# Mutations in a minibinder against a phage virion morphogenesis protein

The target is a phage virion morphogenesis protein from Alphaproteobacteria.

Target sequence: MITITVDDDDVISGLHKLSDRLDDMRPVMAEIGEALREASMEAFSDQASPEGAAWRPLSPVTVARRRGTAHRILQDTGVLRQSITRDVDGPRSVVVGSRVEYAATHQFGARKGAFGRTSRGAPIPWGDIPARPFLGVSAEARSEIVDAITDWLGDVT

Starting binder sequence: QSKSLSELLKEGKEAIETLEEYQEAKKNGKINKKEDKKIIEKIKEKYDVKEYKKKLAEAIAEELLN

This is the structural model for those sequences.
Amino acid sequence: MITITVDDDDVISGLHKLSDRLDDMRPVMAEIGEALREASMEAFSDQASPEGAAWRPLSPVTVARRRGTAHRILQDTGVLRQSITRDVDGPRSVVVGSRVEYAATHQFGARKGAFGRTSRGAPIPWGDIPARPFLGVSAEARSEIVDAITDWLGDVT
Amino acid sequence: QSKSLSELLKEGKEAIETLEEYQEAKKNGKINKKEDKKIIEKIKEKYDVKEYKKKLAEAIAEELLN
Repeated sequence: MITITVDDDDVISGLHKLSDRLDDMRPVMAEIGEALREASMEAFSDQASPEGAAWRPLSPVTVARRRGTAHRILQDTGVLRQSITRDVDGPRSVVVGSRVEYAATHQFGARKGAFGRTSRGAPIPWGDIPARPFLGVSAEARSEIVDAITDWLGDVT
Repeated sequence: QSKSLSELLKEGKEAIETLEEYQEAKKNGKINKKEDKKIIEKIKEKYDVKEYKKKLAEAIAEELLN
């Protein structure tokens, strides 16, 4: 009868496998970025932040009266939605975002006059713009990211 | 509630060091067979590598997302 002789080796081997996988996370970073990009795309479909906070609704009358950046933000969510990229930029780093000029205002909002004034003294923007966040971590994305990292760490048996 | 990535890495390093000391003692004949069976049973009970992997993945996700 052969005695079981490798149980302590299984624990040590498993811990070393985990350590080795932590040294090389680059292959999983793109998958993580895609999960975050998908959460941002879903924010536009849901009209809510990735965390689930509903955006302030748009009034057709308010939209018709606005010009410039506020008008563009209120009317042109299709361009912003299509602009969302994910870029792996390091061994443990991925960036999800948008290079569209008004993306930051959509995400964070802006106070009246936050961008200065016109030559005639009018504030830019003319009034406060509420935040309508589209970048963030949804519960679904967080779960997918944990699953991706778990699969990346591999089988430890 | 959950441990940080830094704490988990420290625990993993300490676990490896402890087990390597055990293996050295075993190699040098300092552990009799009856003691060895008891130690192996305690190792299996104390070190759940699959649970550690899960906690590690969660901590990595927290570091990346915060």

All structures and binding outcomes here come from computational prediction, not from measurement.

(1) The first variant carries p.Ala15Ser in helix 1 of the binder, where alanine grazes target Leu15. Predicted binding is reduced, and the starting design remains the parent, the best design so far. No reliable binding pose emerges. A hydroxyl may be unwelcome beside the leucine, and serine also favors a helix less than alanine does.

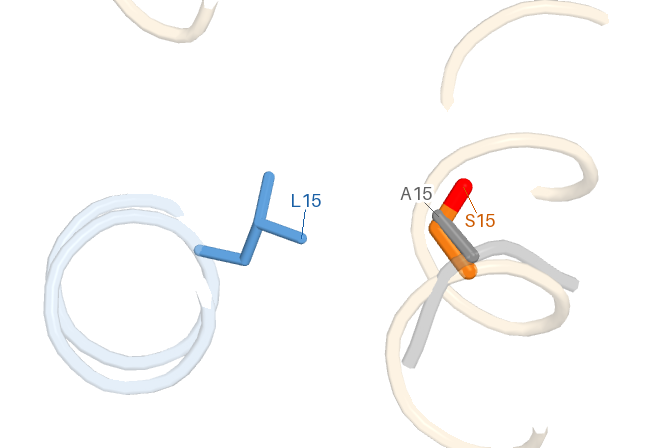
The p.Ala15Ser site is shown with target Leu15, with the old side chain in gray, the new one in orange and target residues in blue. Here and below, any dashes link polar atoms that lie close in one sampled model; the discussion ignores those that don't recur across predictions.

(2) The mutation p.Leu56Glu replaces a helix 3 leucine that rests against target Leu153. It reduces predicted binding and is dropped. The complex cannot be modelled with confidence, probably because a carboxylate is costly to bury against a hydrophobic surface.

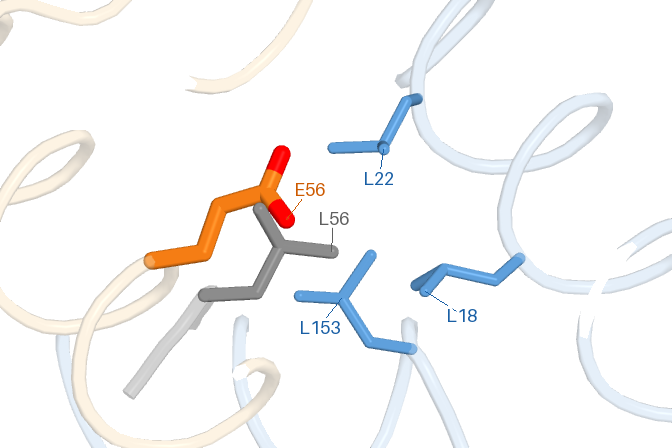
The p.Leu56Glu site is shown with target Leu18, Leu22 and Leu153.

(3) In helix 2, p.Ile43Leu alters a residue that packs against target Val11. Predicted binding improves, and this variant becomes the parent. The new leucine only brushes Val11, while binder Leu64 gains contacts with target Ile32 and Ser93. The benefit may come from a shift in how the whole binder sits, since local packing does not explain it.

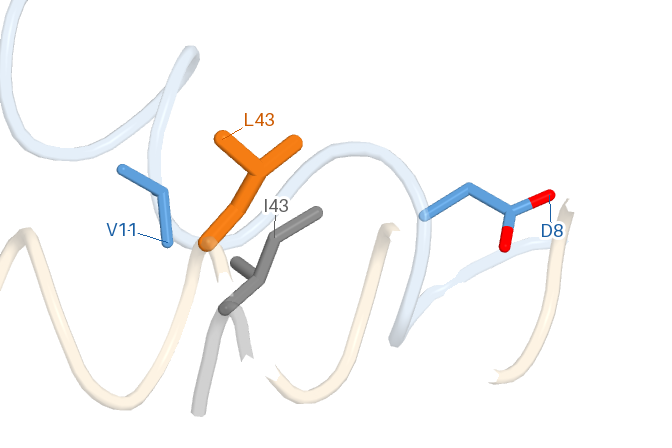
The p.Ile43Leu site is shown with target Asp8 and Val11.

(4) The pair p.Ile40Ser/p.Val49Leu changes a helix 2 isoleucine lying against target Asp8 and a helix 3 valine touching target Val11, Gly14 and Val156. With predicted binding improved, both mutations are carried forward. Binder Ser40 makes only a faint contact with target Val6, whereas Leu49 keeps the valine's partners and adds target Leu15. Longer hydrophobic reach at 49 and removal of a nonpolar group beside an aspartate are both plausible benefits, but neither is tested alone.

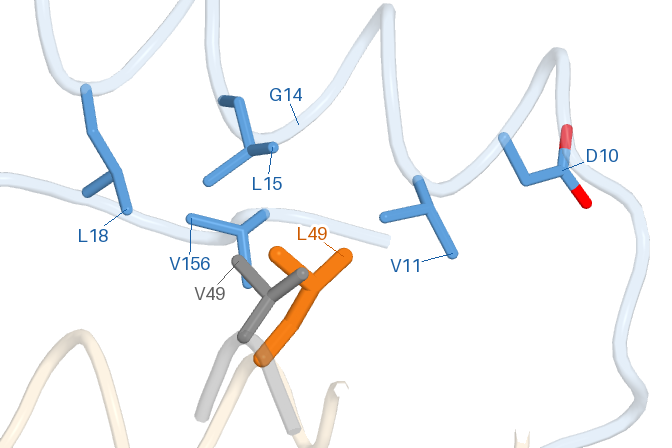
The p.Val49Leu site is shown with target Asp10, Val11, Gly14, Leu15, Leu18 and Val156.

(5) The helix 3 mutation p.Tyr52Ile removes a ring that lies against target Leu15 and Leu18. The result is reduced predicted binding, so the parent stands. Isoleucine hardly reaches either leucine, suggesting that this site needs size and shape as well as hydrophobicity.

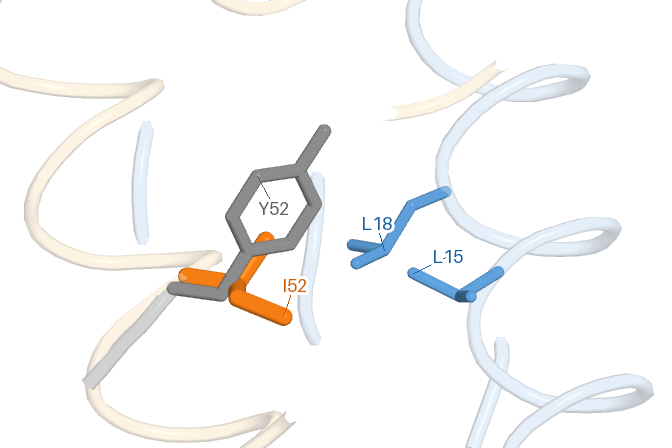
The p.Tyr52Ile site is shown with target Leu15 and Leu18.

(6) Next, p.Lys53Tyr replaces a helix 3 lysine that packs against target Leu18, Thr150 and Leu153 and hydrogen-bonds to the backbone of target Thr150 and Gly154. Predicted binding is sharply reduced, and the variant is discarded. It yields no dependable pose. Lysine offers a slender nonpolar stem and an amine suited to the carbonyls at the end of a target helix, a combination that a rigid ring probably cannot reproduce.

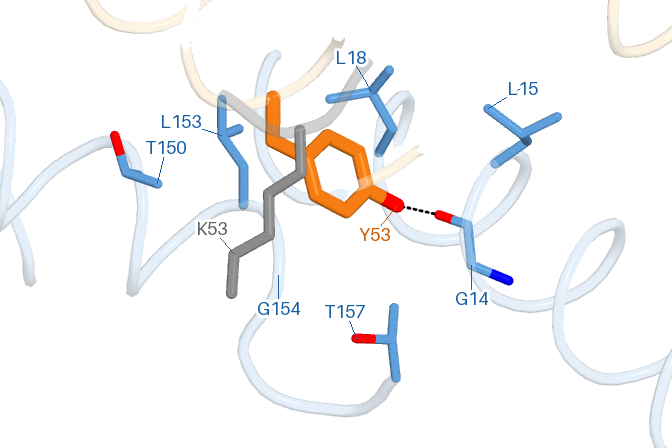
The p.Lys53Tyr site is shown with target Gly14, Leu15, Leu18, Thr150, Leu153, Gly154 and Thr157.

(7) The mutation p.Ala61Ile enlarges a helix 3 residue in light contact with target Ile145, Val146 and Ile149. Predicted binding is reduced, and alanine is retained. Isoleucine does pack against Val146 and Ile149, and binder Leu9 and Glu20 gain contacts with target Leu22 and His16, respectively. However, binder Leu49 loses target Val11, and binder Lys53 loses both its packing and its hydrogen bond with target Thr150. The added bulk appears to displace the helix from its other partners.

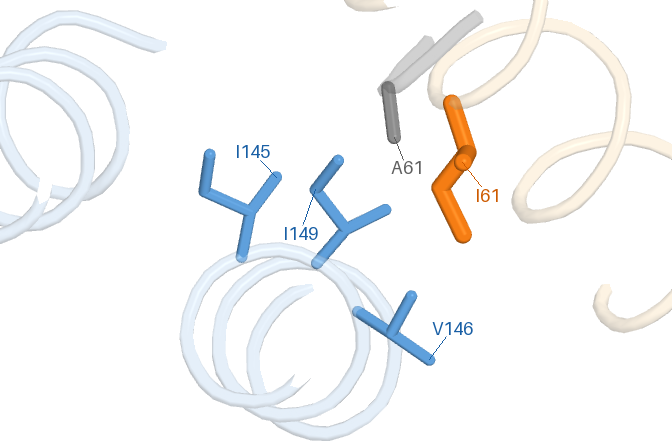
The p.Ala61Ile site is shown with target Ile145, Val146 and Ile149.

(8) Two helix 3 residues change in p.Tyr52Arg/p.Leu65Phe: the tyrosine on target Leu15 and Leu18, and a leucine on target Val137, Arg142 and Ile145. Together they reduce predicted binding, and neither is kept. Phenylalanine preserves the leucine's contacts, but arginine holds only Leu18. Binder Lys50 gains target Thr157, while binder Lys53 loses its hydrogen bond to target Thr150 and binder Leu64 loses target Ile32. Poorer coverage of the target leucines would agree with variant 5, although either mutation could be responsible.

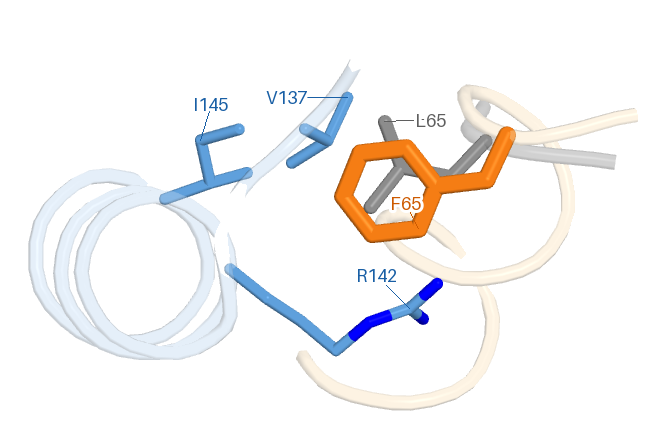
The p.Leu65Phe site is shown with target Val137, Arg142 and Ile145.

(9) Near the end of helix 3, p.Leu64Tyr replaces a leucine nestled against target Met29, Ile32 and Ser93. A large reduction in predicted binding follows, and the parent is kept. The model finds no convincing arrangement for the complex. Tyrosine may be too long for this site, or its hydroxyl may lack a partner.

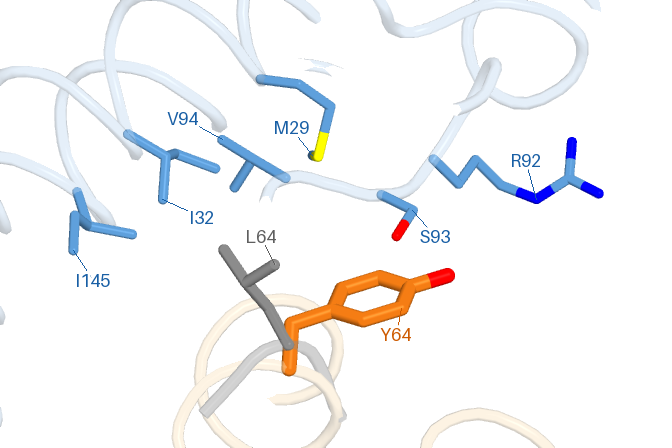
The p.Leu64Tyr site is shown with target Met29, Ile32, Arg92, Ser93, Val94 and Ile145.

(10) The variant p.Ile16Gln/p.Ala57Pro alters a helix 1 isoleucine touching target Leu15 and a helix 3 alanine set against target Ile149 and Thr150. Predicted binding is greatly reduced, and both mutations are dropped. No pose is well defined. Proline could disrupt helix 3 and glutamine could weaken a hydrophobic contact, but their effects cannot be separated.

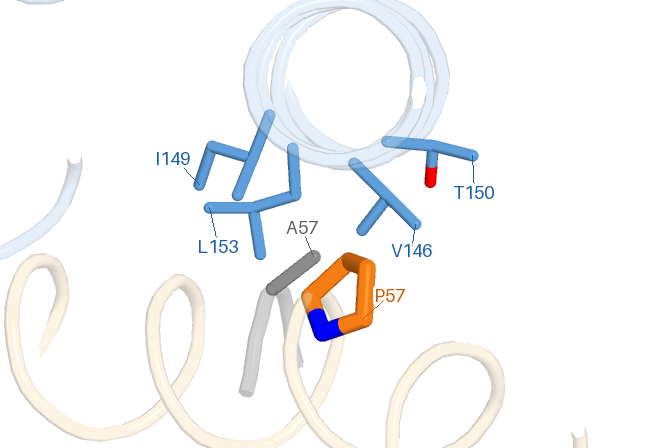
The p.Ala57Pro site is shown with target Val146, Ile149, Thr150 and Leu153.

(11) In helix 2, p.Ser40His replaces the serine that skims target Val6. Predicted binding is essentially unchanged, so serine stays. Histidine packs against target Asp7 and hydrogen-bonds to target Asp8 and the Val6 backbone. These bonds may do little more than replace bonds to water.

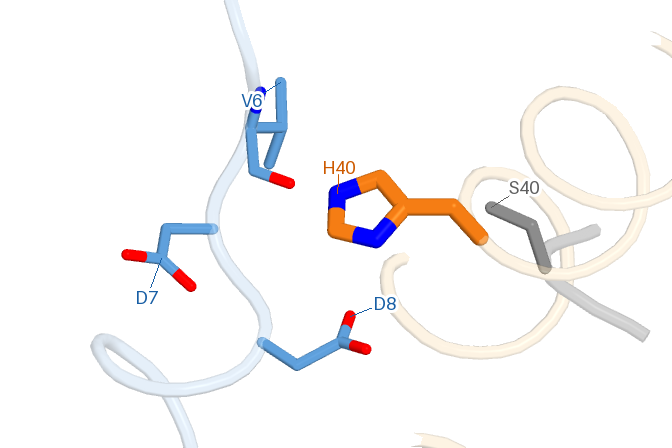
The p.Ser40His site is shown with target Val6, Asp7 and Asp8.

(12) The mutation p.Leu56Met changes the helix 3 leucine, which in the current parent contacts target Leu18 and Leu22. This improves predicted binding and establishes a new parent. Methionine keeps both partners, while binder Leu5 gains target Arg92 and binder Leu9 gains target Leu22. A flexible side chain that remains nonpolar, unlike the glutamate of variant 2, may let helix 1 settle closer to the target.

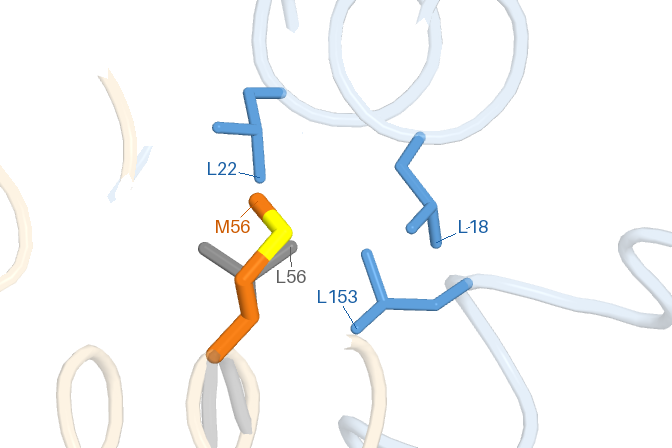
The p.Leu56Met site is shown with target Leu18, Leu22 and Leu153.

(13) The helix 3 mutation p.Ala61Ile is now made in the Met56 parent, where alanine still lightly touches target Ile145, Val146 and Ile149. Predicted binding is strongly reduced, and the mutation is rejected. This time no trustworthy pose forms. Together with variant 7, the result suggests that there is little spare room between the helices here.

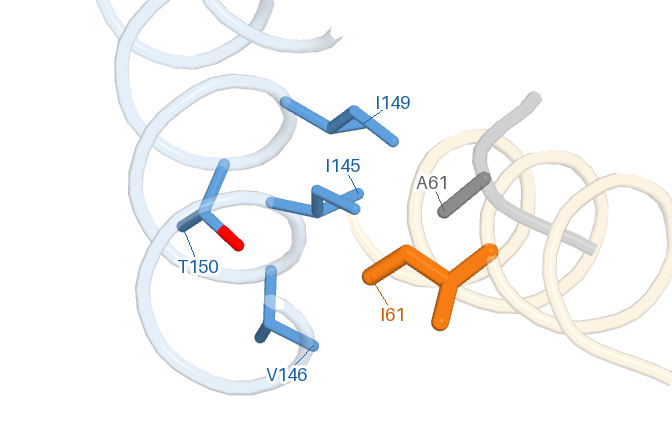
The p.Ala61Ile site is shown with target Ile145, Val146, Ile149 and Thr150.

(14) The mutation p.Ile60Val shortens a helix 3 side chain resting on target Met25 and Ile149. Predicted binding stays about the same, and the parent is not replaced. Valine reaches both residues, so the extra carbon of isoleucine seems to contribute little.

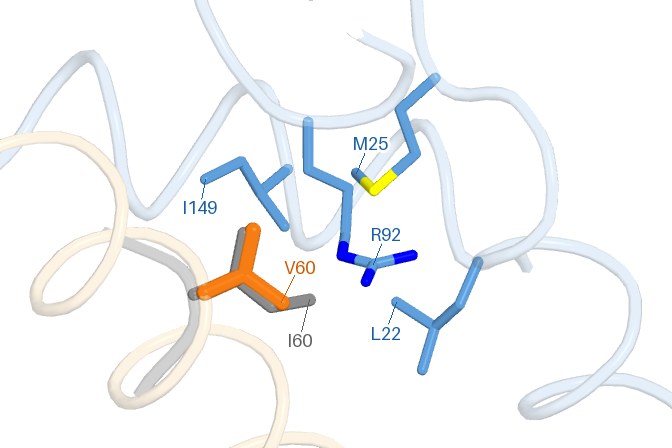
The p.Ile60Val site is shown with target Leu22, Met25, Arg92 and Ile149.

(15) In helix 2, p.Lys44Ala removes a lysine that forms a salt bridge with target Asp7 in the starting design but has no consistent target contact in the parent. Predicted binding is improved, and the mutation is adopted. Alanine packs against target Ile4, Thr5 and Val6. Binder Ser40 now touches target Thr5 and makes a backbone-to-backbone hydrogen bond with Val6, and binder Gln23 gains a hydrogen bond to target Asp8. The small side chain probably makes room for the target's N-terminal segment to lie along helix 2.

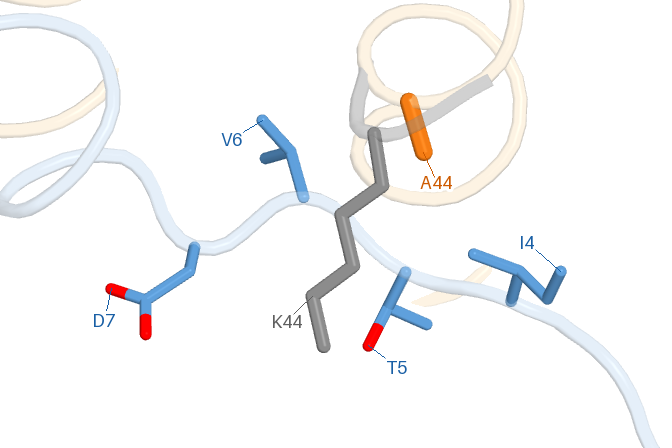
The p.Lys44Ala site is shown with target Ile4, Thr5, Val6 and Asp7.

(16) The helix 3 pair p.Lys50Met/p.Glu63Ala replaces a lysine with no stable target partner and a glutamate that forms a salt bridge with target Arg92. Predicted binding is much reduced, and neither mutation is retained. Methionine just grazes target Val156, and alanine makes no lasting contact. Binder Leu5, Glu41 and Ile60 also lose their contacts with target Arg92, Thr3 and Met25, respectively. Loss of the salt bridge is a plausible cause, though it is not isolated.

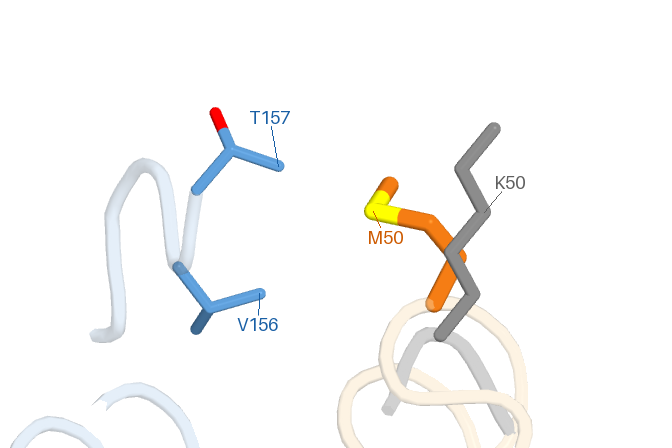
The p.Lys50Met site is shown with target Val156 and Thr157.

(17) The variant p.Leu43Met/p.Ala57Asp changes the helix 2 leucine, now against target Val6, and the helix 3 alanine against target Ile149 and Thr150. The pair reduces predicted binding by a wide margin and is discarded. The binder cannot be placed reliably. A charge pressed against Ile149 is the likelier problem, but a contribution from methionine cannot be excluded.

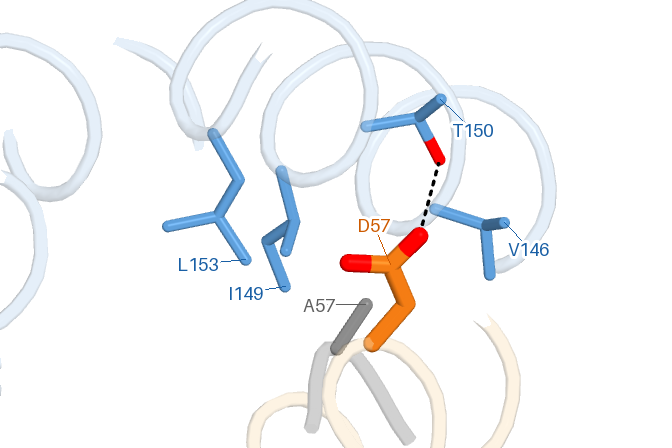
The p.Ala57Asp site is shown with target Val146, Ile149, Thr150 and Leu153.

(18) In helix 1, p.Lys26Glu reverses the charge of a residue in marginal contact with target Asp8. Predicted binding is heavily reduced, and lysine is kept. Glutamate finds no steady partner, binder Tyr22 and Gln23 lose their respective packing and hydrogen bond with Asp8, and binder Ser40 loses target Thr5. Repulsion from the target's acidic stretch, Asp7 to Asp10, probably unsettles this region.

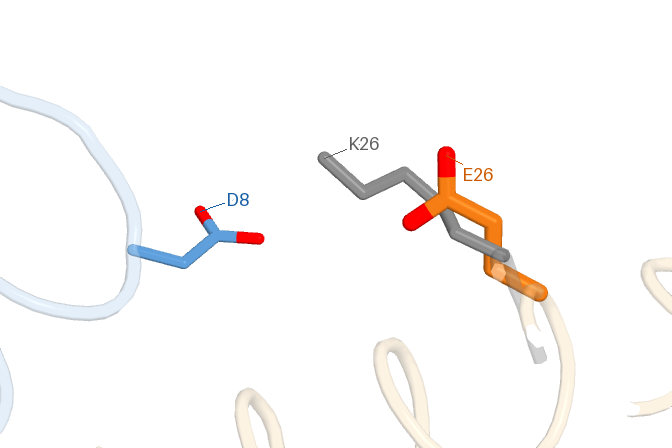
The p.Lys26Glu site is shown with target Asp8.

The best design overall is variant 15, which carries p.Ile40Ser/p.Ile43Leu/p.Lys44Ala/p.Val49Leu/p.Leu56Met. Its predicted binding is greatly improved over the start, and its interface is modelled with confidence.

Final binder sequence: QSKSLSELLKEGKEAIETLEEYQEAKKNGKINKKEDKKISEKLAEKYDLKEYKKKMAEAIAEELLN

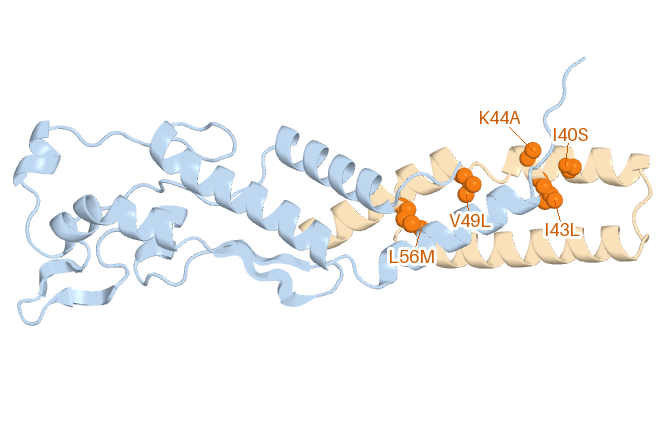
The final complex is shown with the target in pale blue, the binder in pale orange and the side chains that differ from the start as orange spheres.

The predictions favor a binder whose helix 3 presents a closely fitted, mostly nonpolar face. Binder Leu49, Tyr52 and Met56 cover the target helix running through Val11, Leu15, Leu18 and Leu22, with a large ring preferred at 52 and a flexible hydrophobic chain at 56. Binder Lys53 combines packing with hydrogen bonding to the target backbone at Gly154. Alanine suits binder positions 57 and 61, close to target Ile149, although only 61 is tested alone. Isoleucine or valine serves at 60, and binder Leu64 and Leu65 extend the packing to target Met29, Ile32, Val137 and Ile145. Binder Glu63, paired with target Arg92, appears worth keeping.

Along the target's N-terminal segment, the models favor leucine at binder position 43, alanine at 44 and either serine or histidine at 40. In helix 1, binder Ile16 and Leu19 add nonpolar packing, while Tyr22, Gln23 and Lys26 meet target Asp8. The changes they disfavor are acidic residues at 26 or 56, tyrosine at 53 or 64, added bulk at 61, serine at 15 and loss of the ring at 52, with proline or aspartate at 57 also suspect.